Substitutions in a nanobody against a cysteine-rich CPXCG protein

The target was a bacterial cysteine-rich CPXCG protein, or one domain of it.

Target sequence: MSDETFDDQDEWRPEDDEAPIVASPGELTPLPYSCAACGEINETQLDLSGGYTQEYVEDCTVCCRPNILTIAVDEESLEVSISNELEYDC

Starting nanobody, numbered sequentially along the chain: QVQLVESGGGLVQAEGSLRLSCLVSGDAYNIHDMGWYRQAPGKQREFVARIDNPGRENYADSVRGRFTISKDNSKKTLYLQMGSLQPEDTAVYYCRLLSLREYWGQGTQVTVSS

The two are predicted to dock like this:
Amino acid sequence: MSDETFDDQDEWRPEDDEAPIVASPGELTPLPYSCAACGEINETQLDLSGGYTQEYVEDCTVCCRPNILTIAVDEESLEVSISNELEYDC
Amino acid sequence: QVQLVESGGGLVQAEGSLRLSCLVSGDAYNIHDMGWYRQAPGKQREFVARIDNPGRENYADSVRGRFTISKDNSKKTLYLQMGSLQPEDTAVYYCRLLSLREYWGQGTQVTVSS
Repeated sequence: MSDETFDDQDEWRPEDDEAPIVASPGELTPLPYSCAACGEINETQLDLSGGYTQEYVEDCTVCCRPNILTIAVDEESLEVSISNELEYDC
Repeated sequence: QVQLVESGGGLVQAEGSLRLSCLVSGDAYNIHDMGWYRQAPGKQREFVARIDNPGRENYADSVRGRFTISKDNSKKTLYLQMGSLQPEDTAVYYCRLLSLREYWGQGTQVTVSS
């Protein structure tokens, strides 16, 4: 009988170790990333119809610096990875 | 469950050095990046450094050349090596891990005396 009580909010939701991000055909998959220049969180929407490997540029919504996003999707599991780098040094 | 615990903060003289550590417990999948942020009293939290999965490093202008971010995947630990510390670097330093969700540590105090 192991009770770890704090308060009754979402703290007791079983947020086990994080699960992989998995894409779904026919749906957009939100992918967070941090801007490589300013560290602010941005989000891109993966459209799997664009392929299992995608590369494109998005401007950070906070500092406007362009980030090159590289997205890879495993063809069998549909697990998604994203990385980014600055298009230009500041 | 994923948790981040910072350590290594303290009081140091100007021009001194400190190394912060951030231990990640639990399993996080699809880690996009990890980073260090800091918040001085009365100011907004500001970006310090990030390192992404391939190992690319990015720094705020105010710390570039003085701080070095690194990670050791086998120990599940993120580091921030801080050199040439100045009183303006005084802040609570927070570790952040970004995956599907954003995870934050509780912070470690760094105080740089002149």

All structures and effects described here came from computation, not from experiment.

The first variant, D to N at position 52 and P to R at position 54 in CDR2, was predicted to engage the target far more strongly than the starting design. Binder N52 hydrogen-bonded to the backbone of target N84, a residue the aspartate had only grazed. Binder R54 kept the proline's packing against target S83 and added a hydrogen bond to T70. The new bonds plausibly drove the gain, and this variant became the parent.

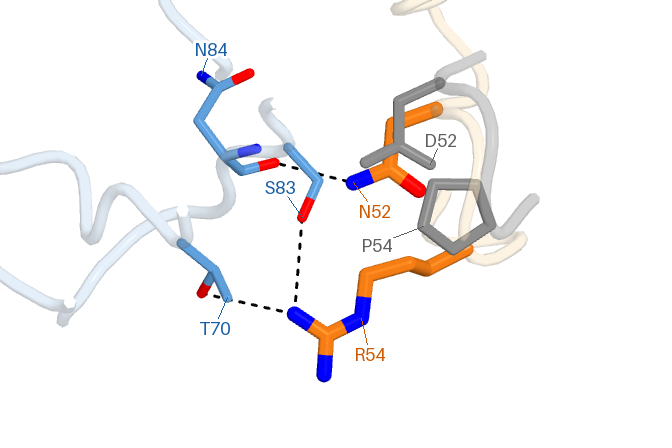
D to N at position 52 and P to R at position 54 beside target T70, S83 and N84, with old side chains gray, new ones orange and target residues blue. In every panel, a dashed line is a polar contact in that particular model; the text counts only contacts that most of the models share.

With R to G at position 56 and R to K at position 101, predicted binding weakened greatly relative to the parent. Binder R56 had formed a salt bridge with target E85, and binder R101 a hydrogen bond to the target's E15 backbone. The variant could not be placed reliably, so its contacts were unknown.

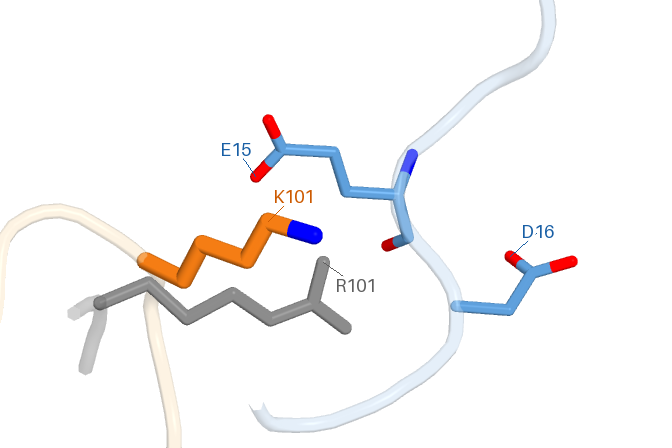
R to K at position 101, overlaid on the parent's pose near target E15 and D16.

N to Q at position 58 and L to R at position 100 made the modelled binder much less sticky. Both new side chains kept the old packing, on target A36 and on target A19 and I21 respectively, which explained little. Elsewhere, binder H32 lost its contacts with target Y33 and N84.

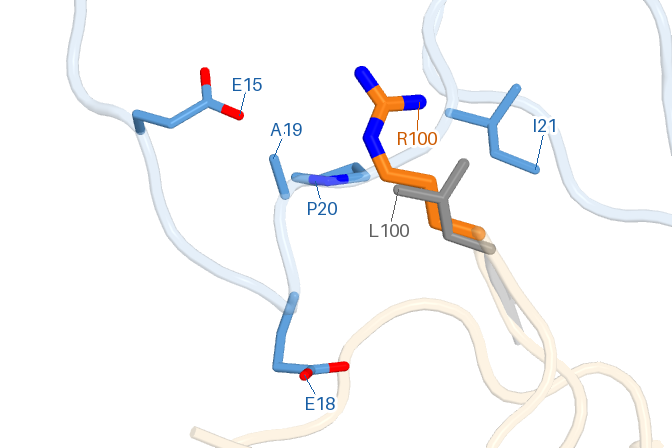
L to R at position 100, with target A19, P20 and I21.

By the model's reckoning, H to V at position 32 and M to V at position 34 in CDR1 gave a stronger binder, and both were carried forward. Binder V32 still lay against target Y33 but gave up the histidine's contacts with I82 and N84, while binder R50 gained packing on target N84. Position 34 had no stable target contact before or after, and the source of the gain was unclear.

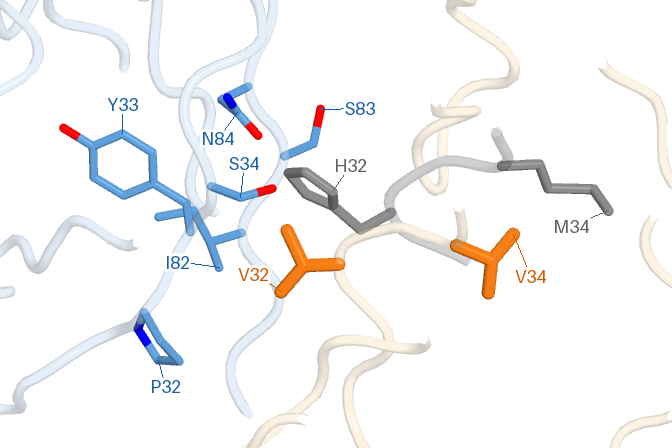
H to V at position 32 and M to V at position 34, with target Y33, I82 and N84.

For predicted binding, N to D at position 53 with N to S at position 58 was harmful. Binder S58 kept the packing on target A36 and added a bond to its backbone, but binder D53 lost the hydrogen bond to the target's I82 backbone. Aspartate lacks asparagine's side-chain donor, which may explain the loss.

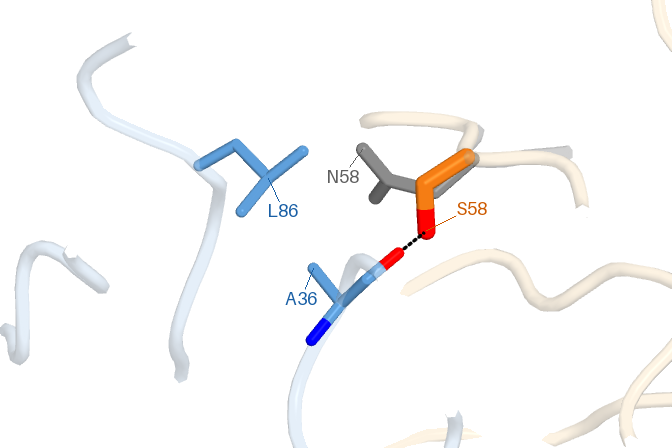
N to S at position 58, with target A36 and L86.

Against the parent, V to I at position 32 with L to R at position 100 was computed to be stronger, and this variant became the new parent. The larger binder I32 rested on target P32 and I82 instead of Y33. In CDR3, R100 kept the leucine's contact with target I21 and traded packing on E18 for a hydrogen bond to the P20 backbone. The same arginine had appeared in an earlier loss, suggesting that Q58 or the different parent was responsible there.

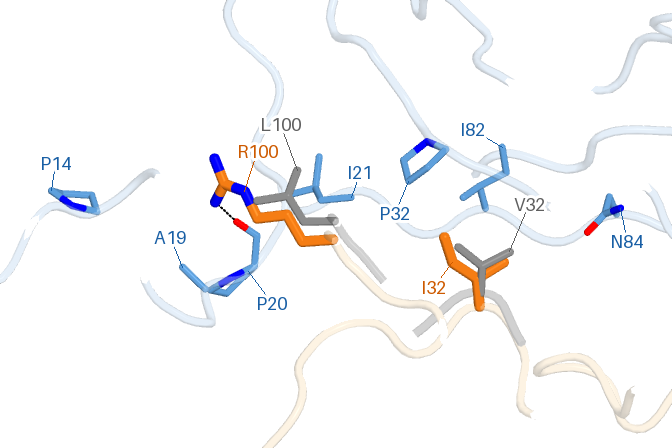
V to I at position 32 and L to R at position 100, with target P20, I21, P32 and I82.

With N to Y at position 53 and L to I at position 98, engagement was predicted to fade sharply. Binder Y53 lay along target S81, I82 and S83 without the asparagine's backbone bond. Binder I98 kept target I41 but touched P32 and S34 in place of Y33. Broader packing apparently did not make up for the lost contacts.

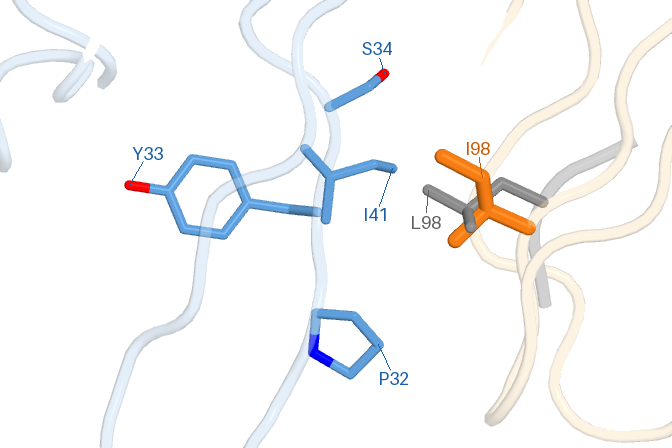
L to I at position 98, with target P32, Y33, S34 and I41.

For R to I at position 96 and R to K at position 101, the prediction was much weaker binding. The two CDR3 arginines had respectively bonded to target S34 and packed against D16, and neither shorter replacement held a contact. Binder S99 also lost its bond to target E18.

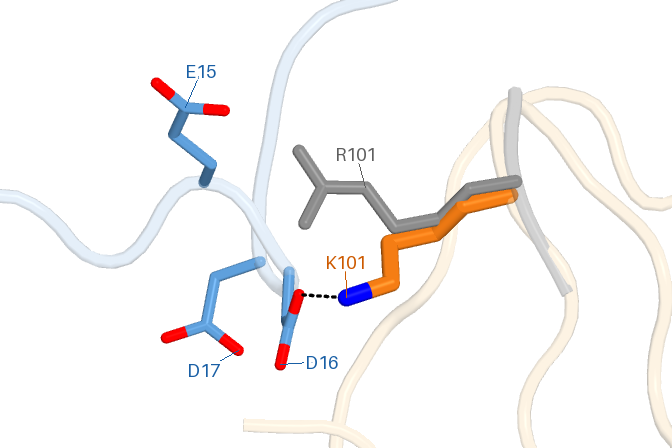
R to K at position 101, with target E15, D16 and D17.

Y to L at position 29 and Y to D at position 103 left the binder far less sticky in the model. Both tyrosines had bonded to target E18, and binder Y29 had also covered target A19 and P20. The pose shifted, the leucine held no contact, and binder D103 sat near target D17, where like charges probably repelled.

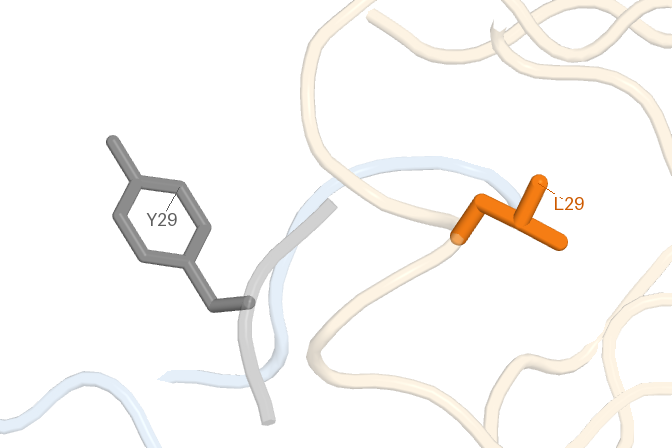
Y to L at position 29, with the parent overlaid on the new pose and no target residue near enough to draw.

The model rated N to D at position 58 with L to W at position 98 a far weaker binder than the parent. Binder N58 had rested on target A36, and binder L98 on target Y33 and I41. No dependable pose emerged, so crowding by tryptophan or repulsion from this acidic target remained guesses.

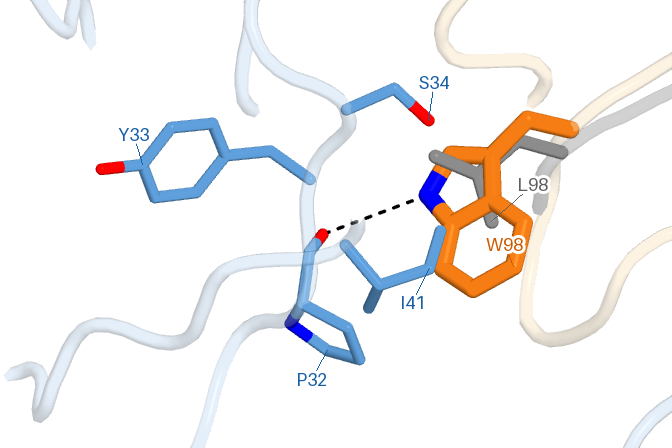
L to W at position 98, with target P32, Y33, S34 and I41.

Y to W at position 29 with N to S at position 30 was about neutral for predicted binding, and the parent was kept. Binder W29 covered target E18, A19 and P20 as tyrosine had, suggesting that either aromatic ring suits this loop. Binder S30 exchanged the asparagine's contacts with target P20 and E79 for packing and a backbone bond at I21.

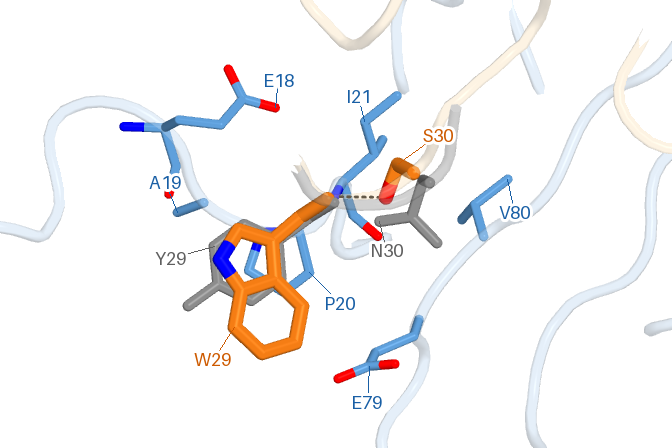
Y to W at position 29 and N to S at position 30, with target E18 through I21 and E79.

Compared with the parent, N to R at position 30 with R to L at position 100 was predicted to be weaker. Binder R30 made a salt bridge with target E79 but lost the asparagine's packing, and the pose moved. Leucine kept target I21 but could not supply arginine's bond to the P20 backbone, a possible part of the cost.

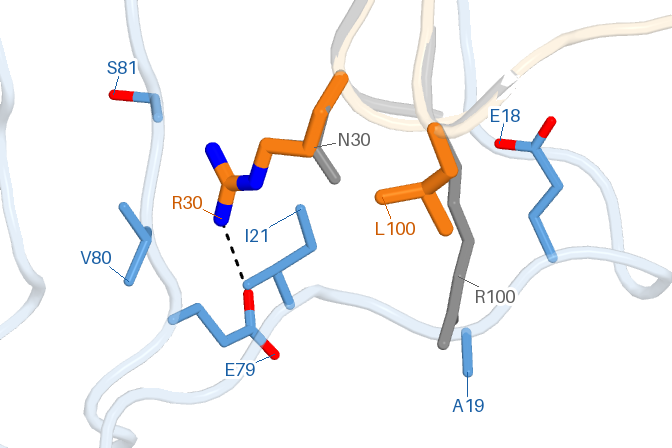
N to R at position 30 and R to L at position 100 near target E18, I21 and E79, with the parent overlaid on the new pose.

With R to A at position 101 and E to D at position 102, modelled engagement faded. Both CDR3 side chains became shorter: alanine lost the packing on target D16, and aspartate only brushed target I41, where glutamate had packed. Since position 102 kept its charge, reach may have mattered there.

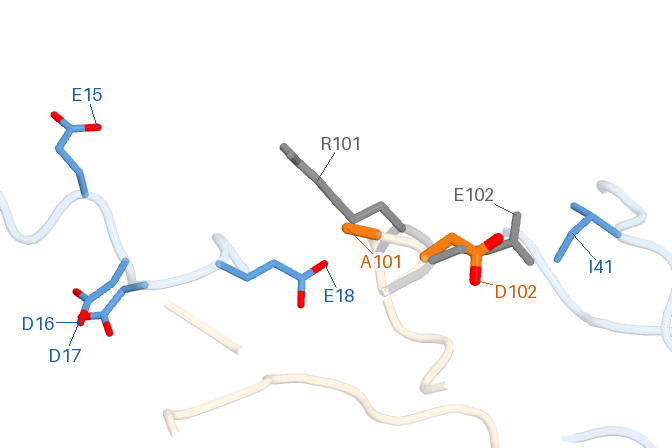
R to A at position 101 and E to D at position 102, with target D16 and I41.

The computed call on N to D at position 53 with R to P at position 96 was greatly weakened binding. The original side chains had donated hydrogen bonds to the target's I82 backbone and to S34, which neither replacement could do. Proline may also have distorted the base of CDR3, but there was no trustworthy pose to inspect.

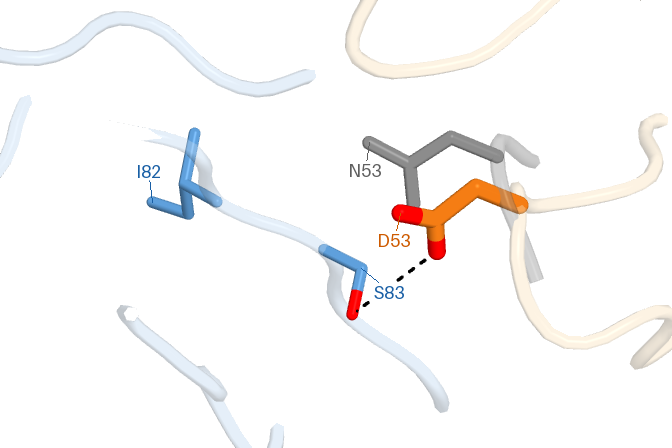
N to D at position 53, with target I82 and S83.

D to S at position 27 and S to A at position 99 left the modelled binder about as sticky as the parent, which stayed in place. Binder D27 had only skimmed target E18, and its replacement held no contact. Binder A99 lost the serine's bond to target E18, and binder Y29 and Y103 lost theirs too, so these bonds appeared dispensable here.

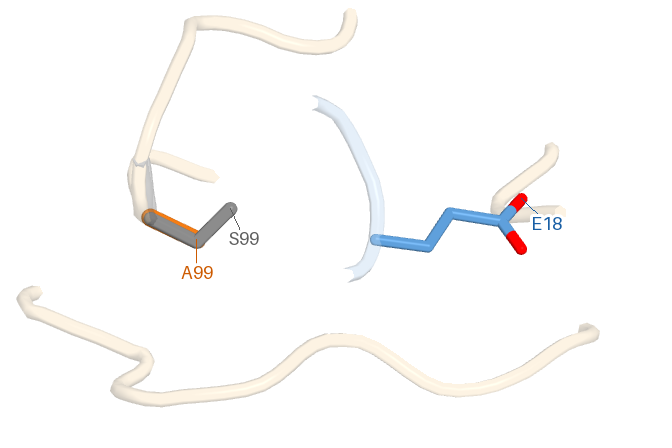
S to A at position 99, with target E18.

By the model's estimate, R to S at position 50 with S to N at position 99 made a far weaker binder. Binder R50 had packed on target A36 and bonded to both the backbone and side chain of N84, and serine kept none of this. Binder N99 lost the bond to target E18, but that loss had been tolerated with alanine, making position 50 the likelier cause.

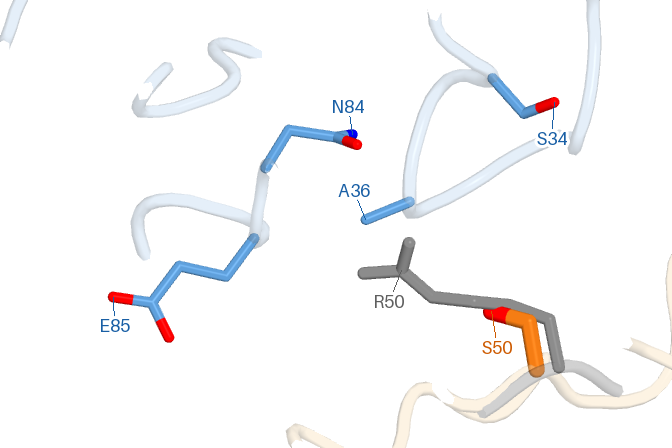
R to S at position 50, with target S34, A36, N84 and E85.

I to A at position 32 with N to L at position 58 was very harmful to predicted binding. Alanine scarcely reached target P32 and I82, probably leaving the isoleucine's space unfilled. Binder L58 still met target A36, but the pose shifted and the binder's framework F47 came away from target A37.

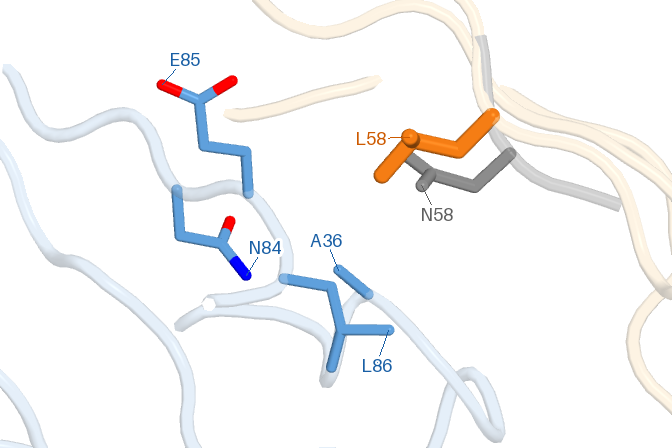
N to L at position 58, with target A36, N84, E85 and L86.

Set against the parent, D to F at position 27 with L to S at position 98 was computed to be far weaker. Binder F27 lost the aspartate's marginal contact with target E18. Binder S98 bonded to target S34 instead of packing on Y33 and I41, apparently a poor exchange, and binder D33 lost its own bond to that serine.

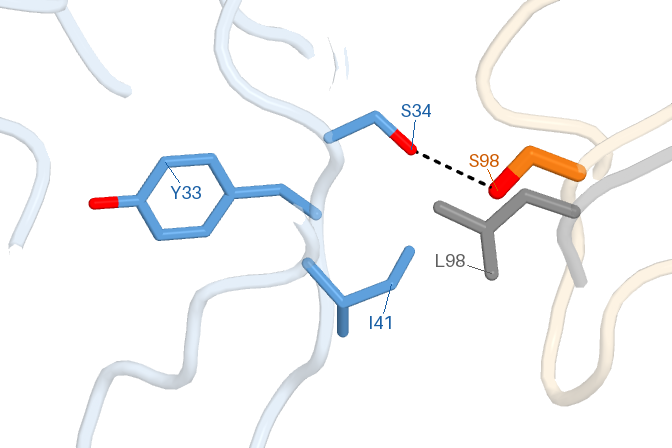
L to S at position 98, with target Y33, S34 and I41.

The best design came from the sixth variant and was predicted to bind far better than the start. Its new residues were I32, V34, N52, R54 and R100.

Final sequence: QVQLVESGGGLVQAEGSLRLSCLVSGDAYNIIDVGWYRQAPGKQREFVARINNRGRENYADSVRGRFTISKDNSKKTLYLQMGSLQPEDTAVYYCRLLSRREYWGQGTQVTVSS

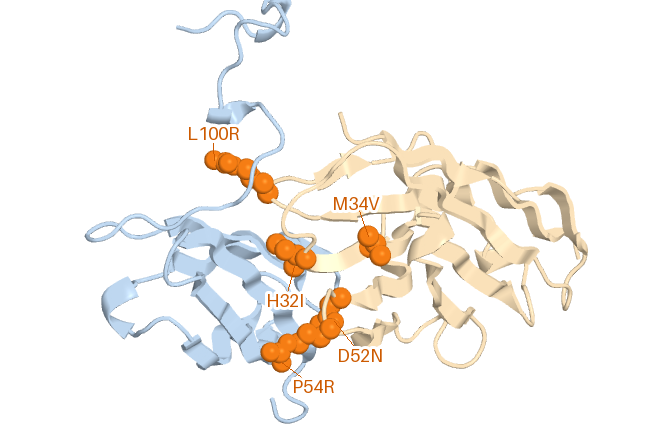
The final complex, with the target pale blue, the binder pale orange and side chains that differ from the start as orange spheres.

Because substitutions came in pairs, preferences at single positions remained inferences. Along the target strand from I82 to E85, the predictions favored hydrogen-bond donors and positive charge in the binder's CDR2: R50, N52, N53, R54 and R56. Against target P32, Y33, I41 and I82 they favored medium-sized aliphatic side chains, binder I32 and L98. For the target loop from D16 to I21 they favored an aromatic ring at binder position 29, along with R100, R101 and Y103. Binder D33 and R96 bonded to target S34, while the binder's framework Y37 and F47, never varied, covered target A37 through G39.

The predictions tolerated the binder pairs W29 with S30 and S27 with A99. They went against every variant that replaced binder N53, N58, R96, L98 or R101, even conservatively. They also argued against shrinking position 32 to alanine, cutting back the interface arginines, and placing new negative charge beside the target's acidic loop.